# Substitutions in a minibinder against a Cip1-like domain

The target is a Cip1-like core domain-containing protein from Sorangium.

Target sequence: MEIDASTFHSGSSSLHVKPGASGYDWRMLSVPTPGSKFWVRLYVRSSVDIGQSDHNAYFQAMTGSGDPNEGENVEVAEQYCQIVLNMRDDVVLSEGGDFRCGSGGANLPKDQWHCMEAYFDGAQGDVQVYANGTKIIDKTGWKKLDFKTFSFGYLGFHGPARSMWYDDVAVAPERIGCPP

Starting binder sequence: MAPPIIWISFGPNPSEPLPDDPEDREYVEAARSGRRVVRSAEPVVAYSRLPDGTTGVDERIDADGQLEPIRR

Co-folded model of the target and the binder:
Amino acid sequence: MEIDASTFHSGSSSLHVKPGASGYDWRMLSVPTPGSKFWVRLYVRSSVDIGQSDHNAYFQAMTGSGDPNEGENVEVAEQYCQIVLNMRDDVVLSEGGDFRCGSGGANLPKDQWHCMEAYFDGAQGDVQVYANGTKIIDKTGWKKLDFKTFSFGYLGFHGPARSMWYDDVAVAPERIGCPP
Amino acid sequence: MAPPIIWISFGPNPSEPLPDDPEDREYVEAARSGRRVVRSAEPVVAYSRLPDGTTGVDERIDADGQLEPIRR
């Protein structure tokens, strides 16, 4: 990880995260949640487009302390050529529109800053995901979990090694929104 | 007791609207003045894949947004 002054959404720098030699790696920053029901907003940039066979997480809501092998994790990830939720290979695809590779929907083109938001309700098992202000996932009654930790950065299982950048990350009990 | 907002900014945010909550507004205003800000009740740490394939805590971000290795 490094502080990168060459690209940023706001101000003068961003967090740059990249793996070792392969795409199978992780480097995740972890913060406590304000409870098991919370909102997140972050700006994210990737050095690659979503690939057909890629599986990379942007961020997770976690029951553990931040180790991906501790407890349960609900990933917001790229998989199956789109943005998905994933928990132990139980996958929720994006709803509405065509948010697939190269489609121009809520797909996150490389080398651009994107605002992502999520709402997690651990008591109800509800998850919402937004890409650039558009709701792309609205799952209810899915996984009821006592979330303790939010993490973001690089978590790759399949696909090319890539750089990820993050800026303006916020976690709150209320929706934060996407300022320009 | 956890803070109501966790906030990580790596530079000034010239376009973010001010929040209604005074505590949250203070962090936005600090970020807009060119400060890196990290607001969290706990240290913001990195969980990373180590060379042996296990997970370790190897870096932290302090309140001024500086990255520091964690000594074990």

All structures and binding outcomes here are computed predictions, untested by experiment.

1. Each step is compared with the reference, the best design so far, which is initially the starting binder. R49Q replaces Arg49 in the binder's second strand. The reference has no reliable placement on the target, so this arginine has no known partners. The variant's predicted affinity sinks below the reference, and it is set aside. Its placement is also uncertain, so contacts cannot explain the loss.

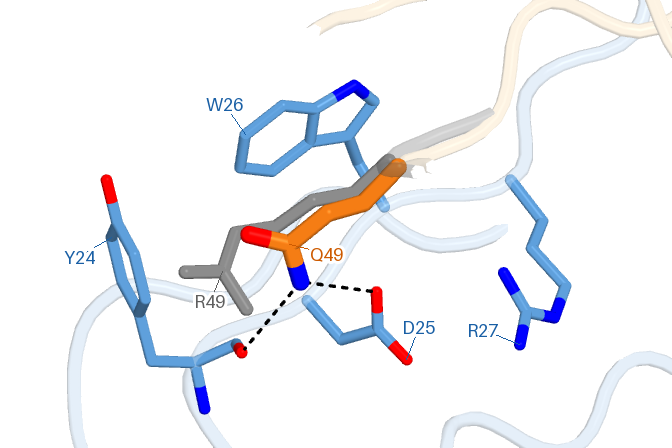
R49Q beside target Tyr24, Asp25, Trp26 and Arg27, with the old side chain gray, the new one orange and target residues blue. These views use one predicted model apiece and draw its polar contacts as dashes; the text counts only contacts that most of the models share.

2. P3Q exchanges a rigid proline near the binder's N-terminus, with no assignable contacts, for flexible glutamine. The prediction flags little change in affinity, and the reference stands. The binding arrangement remains unresolved.

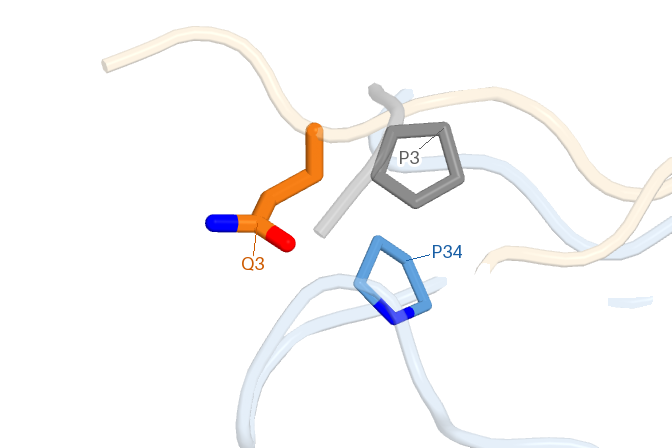
P3Q near target Pro34, with the old binder laid onto the new pose.

3. Y47D puts a small acidic side chain in the binder's second strand, in place of a tyrosine whose partners are still undefined. Relative to the reference, it is predicted to bind worse and is dropped. No dependable complex emerges, though aspartate's poor fit to β-strands may contribute.

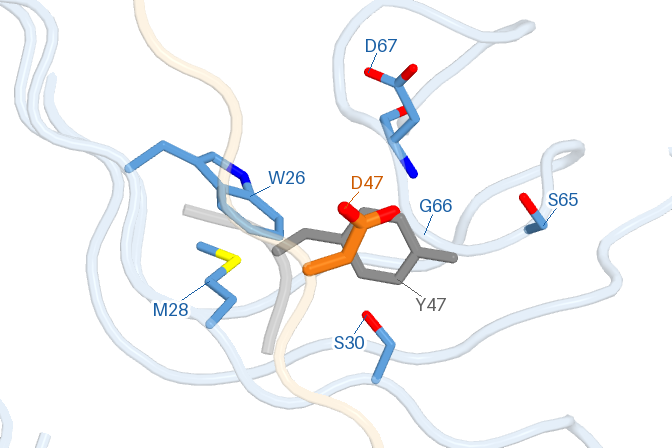
Y47D beside target Trp26, Met28, Ser30, Ser65, Gly66 and Asp67.

4. E59R reverses the charge of Glu59 in the binder's third strand, again without established contacts. The model leaves predicted binding about level, so the reference is unchanged. The variant cannot be placed with confidence either.

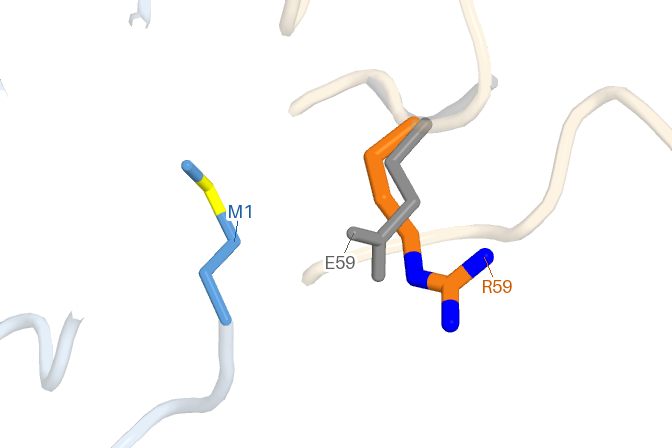
E59R near target Met1.

5. Y27F removes the hydroxyl from Tyr27, in the first helix of the still unplaced binder. The variant's computed affinity rises above the reference, and it becomes the new reference. The binder now has a credible placement, but Phe27 makes no consistent contact with the target. Any benefit is presumably indirect, perhaps through the binder's own packing.

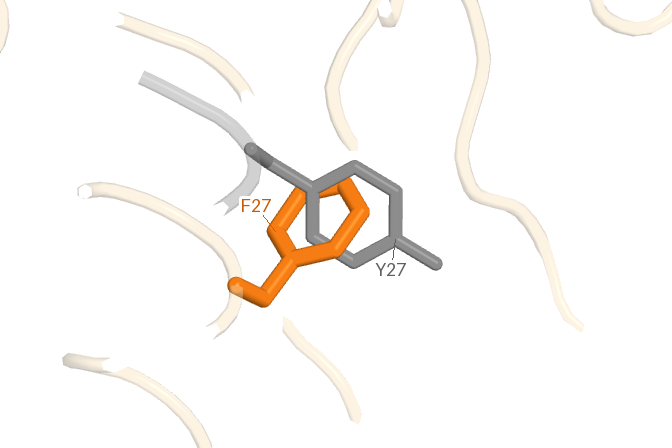
Y27F, with no target residue close enough to draw.

6. W7R replaces Trp7, which lies in the binder's first strand against target Ala170. The prediction flags a large affinity gain, and the substitution is carried forward. Arg7 sits near target Arg41, a pairing of like charges that does not explain the gain. Elsewhere, binder Ala2, Pro4 and Ile5 come to rest on target Pro173, Ala172 and Pro34, respectively. Exchanging the bulky ring for a flexible polar chain may let the N-terminal segment settle.

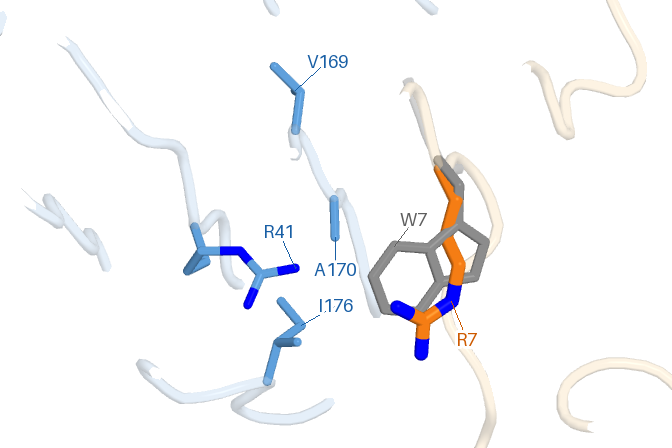
W7R among target Arg41, Val169, Ala170 and Ile176.

7. R7L substitutes neutral leucine for the binder arginine next to target Arg41. Relative to the reference, it is expected to bind far worse, and Arg7 stays. The complex is no longer reliably defined, even though the possible repulsion is gone. Since tryptophan and leucine both trail arginine, this position may favor a polar or charged side chain over a hydrophobic one.

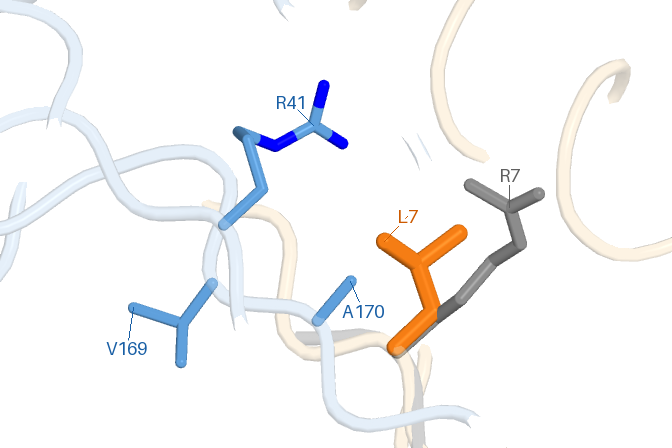
R7L beside target Arg41, Val169 and Ala170.

8. P14D and I61L are made together. Binder Pro14, in a loop, rests on target Gly11, while Ile61, in the third strand, rests on target Leu29. The model says the pair strengthens the interface, and both join the reference. Asp14 only grazes target Ser10 and Gly11, and Leu61 only grazes Leu29. Hydrogen bonds from binder Ser9 to target Asp168 and from the binder's Phe10 backbone to target Asp167 disappear. These contacts do not account for the gain, and neither substitution can be credited alone.

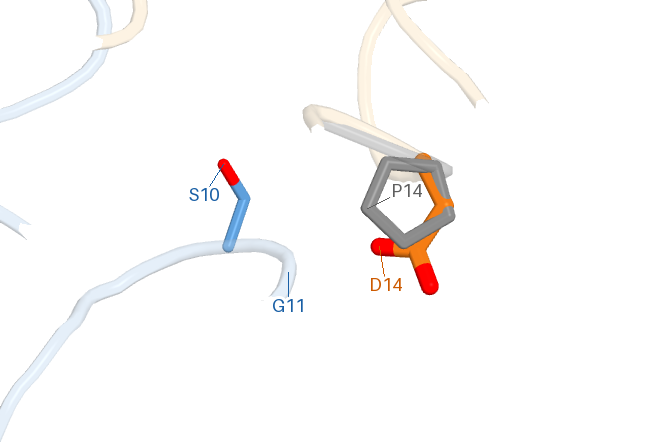
P14D beside target Ser10 and Gly11.

9. L67N replaces Leu67 in the binder's fourth strand, where it lies against target Met1, Glu2 and Ile3. The variant's predicted affinity falls far below the reference, so leucine is retained. The binder loses its dependable placement. Asparagine is similar in size but polar, which suggests that covering the target's N-terminus calls for a hydrophobic side chain.

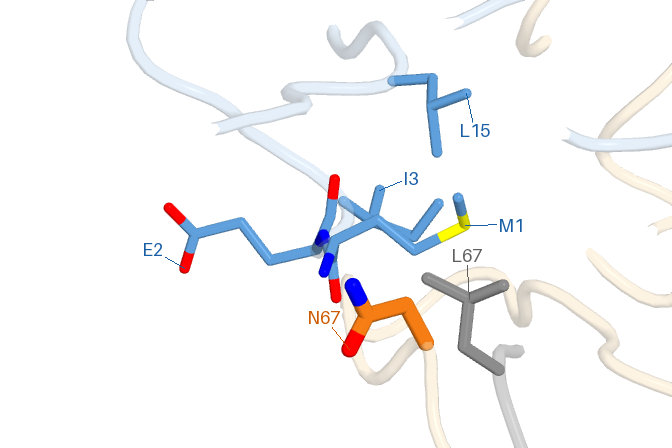
L67N near target Met1, Glu2, Ile3 and Leu15, with the variant laid onto the earlier design's pose.

10. F10L alters a binder loop residue whose ring nestles among target Ile3, Ser14, Leu15, Leu29, Phe152, Tyr166 and Asp167, and whose backbone hydrogen-bonds to Ser13. The prediction flags an affinity loss, and Phe10 stays. Leucine keeps Ile3, Ser14, Leu15 and the Ser13 bond, but no longer packs against the rest. New hydrogen bonds join its backbone to target Asp167, binder Ser9 to target Asp168, and binder Arg36 to target Ser13, while binder Pro17 leaves target Pro179. The added bonds apparently cannot compensate for underfilling a largely hydrophobic pocket.

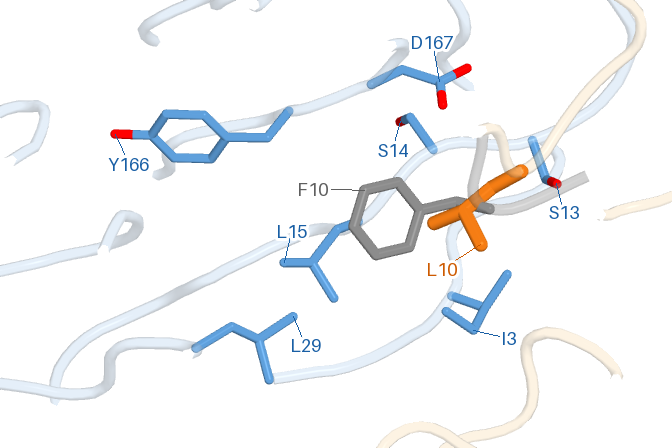
F10L among target Ile3, Ser13, Ser14, Leu15, Leu29, Tyr166 and Asp167.

11. Y47I returns to binder Tyr47, which now pairs backbone to backbone with target Met28 and spreads across Ser30, Ser65, Gly66 and Asp67. Relative to the reference, the variant is predicted to bind more weakly and is discarded. Ile47 preserves the backbone bond but packs only against Gly66. Isoleucine suits strands well, so the likelier cause is the missing broad ring, which aspartate also lacks in step 3.

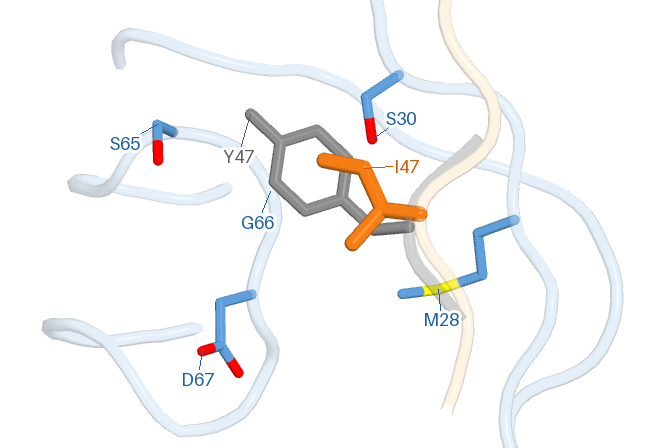
Y47I beside target Met28, Ser30, Ser65, Gly66 and Asp67.

12. V44S replaces Val44, which sits in the binder's second strand against target Leu29 and Val31. The model says the interface weakens greatly, and valine is kept. No trustworthy arrangement remains. Serine is smaller, polar and less inclined to form strands, so it probably neither covers this hydrophobic patch nor holds the strand as well.

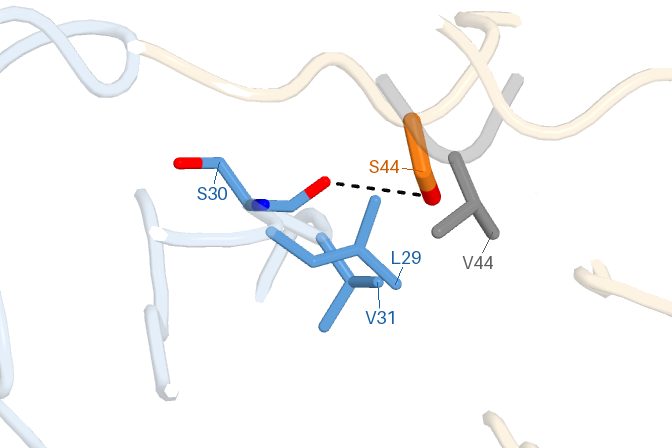
V44S beside target Leu29, Ser30 and Val31.

13. S9N changes binder Ser9, a loop residue in light contact with target Ser13, Asp167 and Asp168. The variant's modelled affinity climbs above the reference, and Asn9 is carried forward. It merely brushes Asp168, and the backbone bond from binder Phe10 to target Ser13 is lost. The contacts offer no explanation, although asparagine may suit the loop's shape.

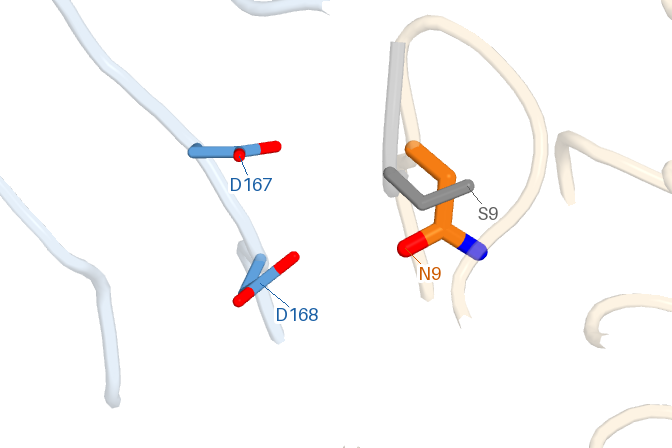
S9N beside target Asp167 and Asp168.

14. I6E introduces a charge in the binder's first strand, where Ile6 lies against target Val31 and Val171 and pairs with the Val171 backbone. The prediction flags a large affinity loss, so the reference stands. Glu6 keeps those contacts and adds target Pro32, and binder Phe10 regains its bond to target Ser13. The likely cost is a carboxylate shielded from water among nonpolar residues, which additional contact does not repay.

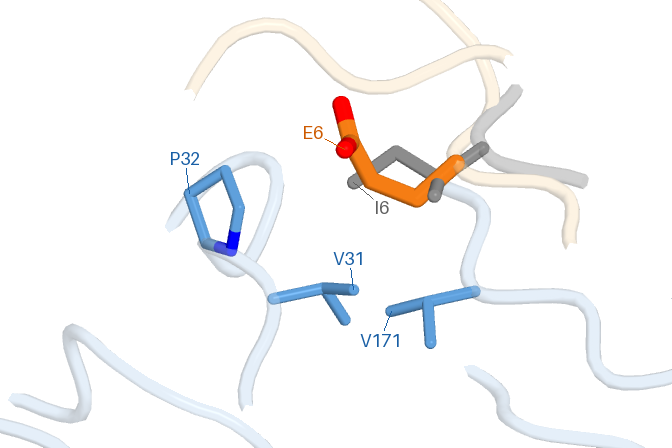
I6E among target Val31, Pro32 and Val171.

15. R49T shortens binder Arg49, which now lies along target Tyr24, Asp25 and Trp26 and pairs with the Trp26 backbone. Relative to the reference, it is expected to bind worse and is not kept. Thr49 retains the pairing and adds a hydrogen bond to that backbone, but gives up the packing. Binder Ser48 leaves target Arg27, and binder Thr55 trades hydrogen bonds with target Trp26 and Asp67 for packing on Trp26 and Pro68. Since glutamine also falls short in step 1, arginine's reach, and perhaps its charge near Asp25, seems to matter.

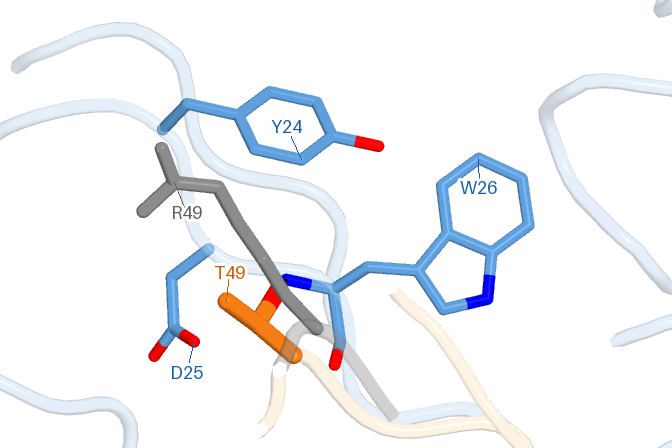
R49T beside target Tyr24, Asp25 and Trp26.

The best design is the reference from step 13, carrying W7R, S9N, P14D, Y27F and I61L. It has a confidently modelled interface and is predicted to bind far better than the starting binder.

Final binder sequence: MAPPIIRINFGPNDSEPLPDDPEDREFVEAARSGRRVVRSAEPVVAYSRLPDGTTGVDERLDADGQLEPIRR

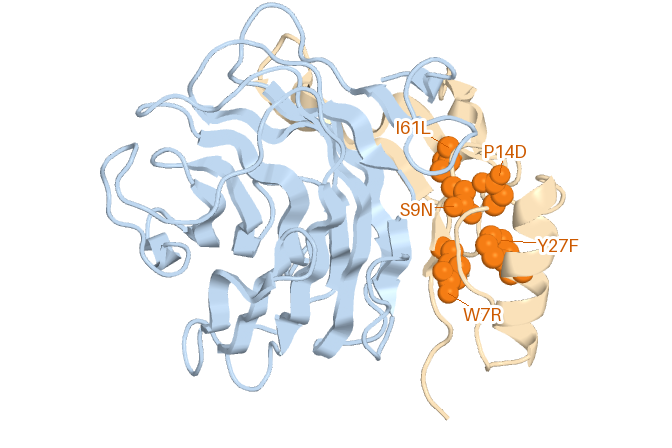
The whole final complex, with the target pale blue, the binder pale orange and side chains that differ from the start as orange spheres.

For this target, the predictions favor a binder that pairs with two strands. Binder Ile6 and Ile8 bond to the backbone of target Val171 and Val169, while binder Val45, Tyr47 and Arg49 bond to that of target Ser30, Met28 and Trp26. On this framework, they favor hydrophobic side chains at binder positions 6, 44 and 67, a pocket-filling phenylalanine at 10, a broad aromatic ring at 47 and a long arginine at 49. They also favor Arg7, Asn9, Phe27 and the Asp14–Leu61 pair, for reasons less evident from direct contacts. The changes to avoid are polar or charged groups on the hydrophobic patches, smaller side chains at 10, 47 and 49, and tryptophan or leucine at 7.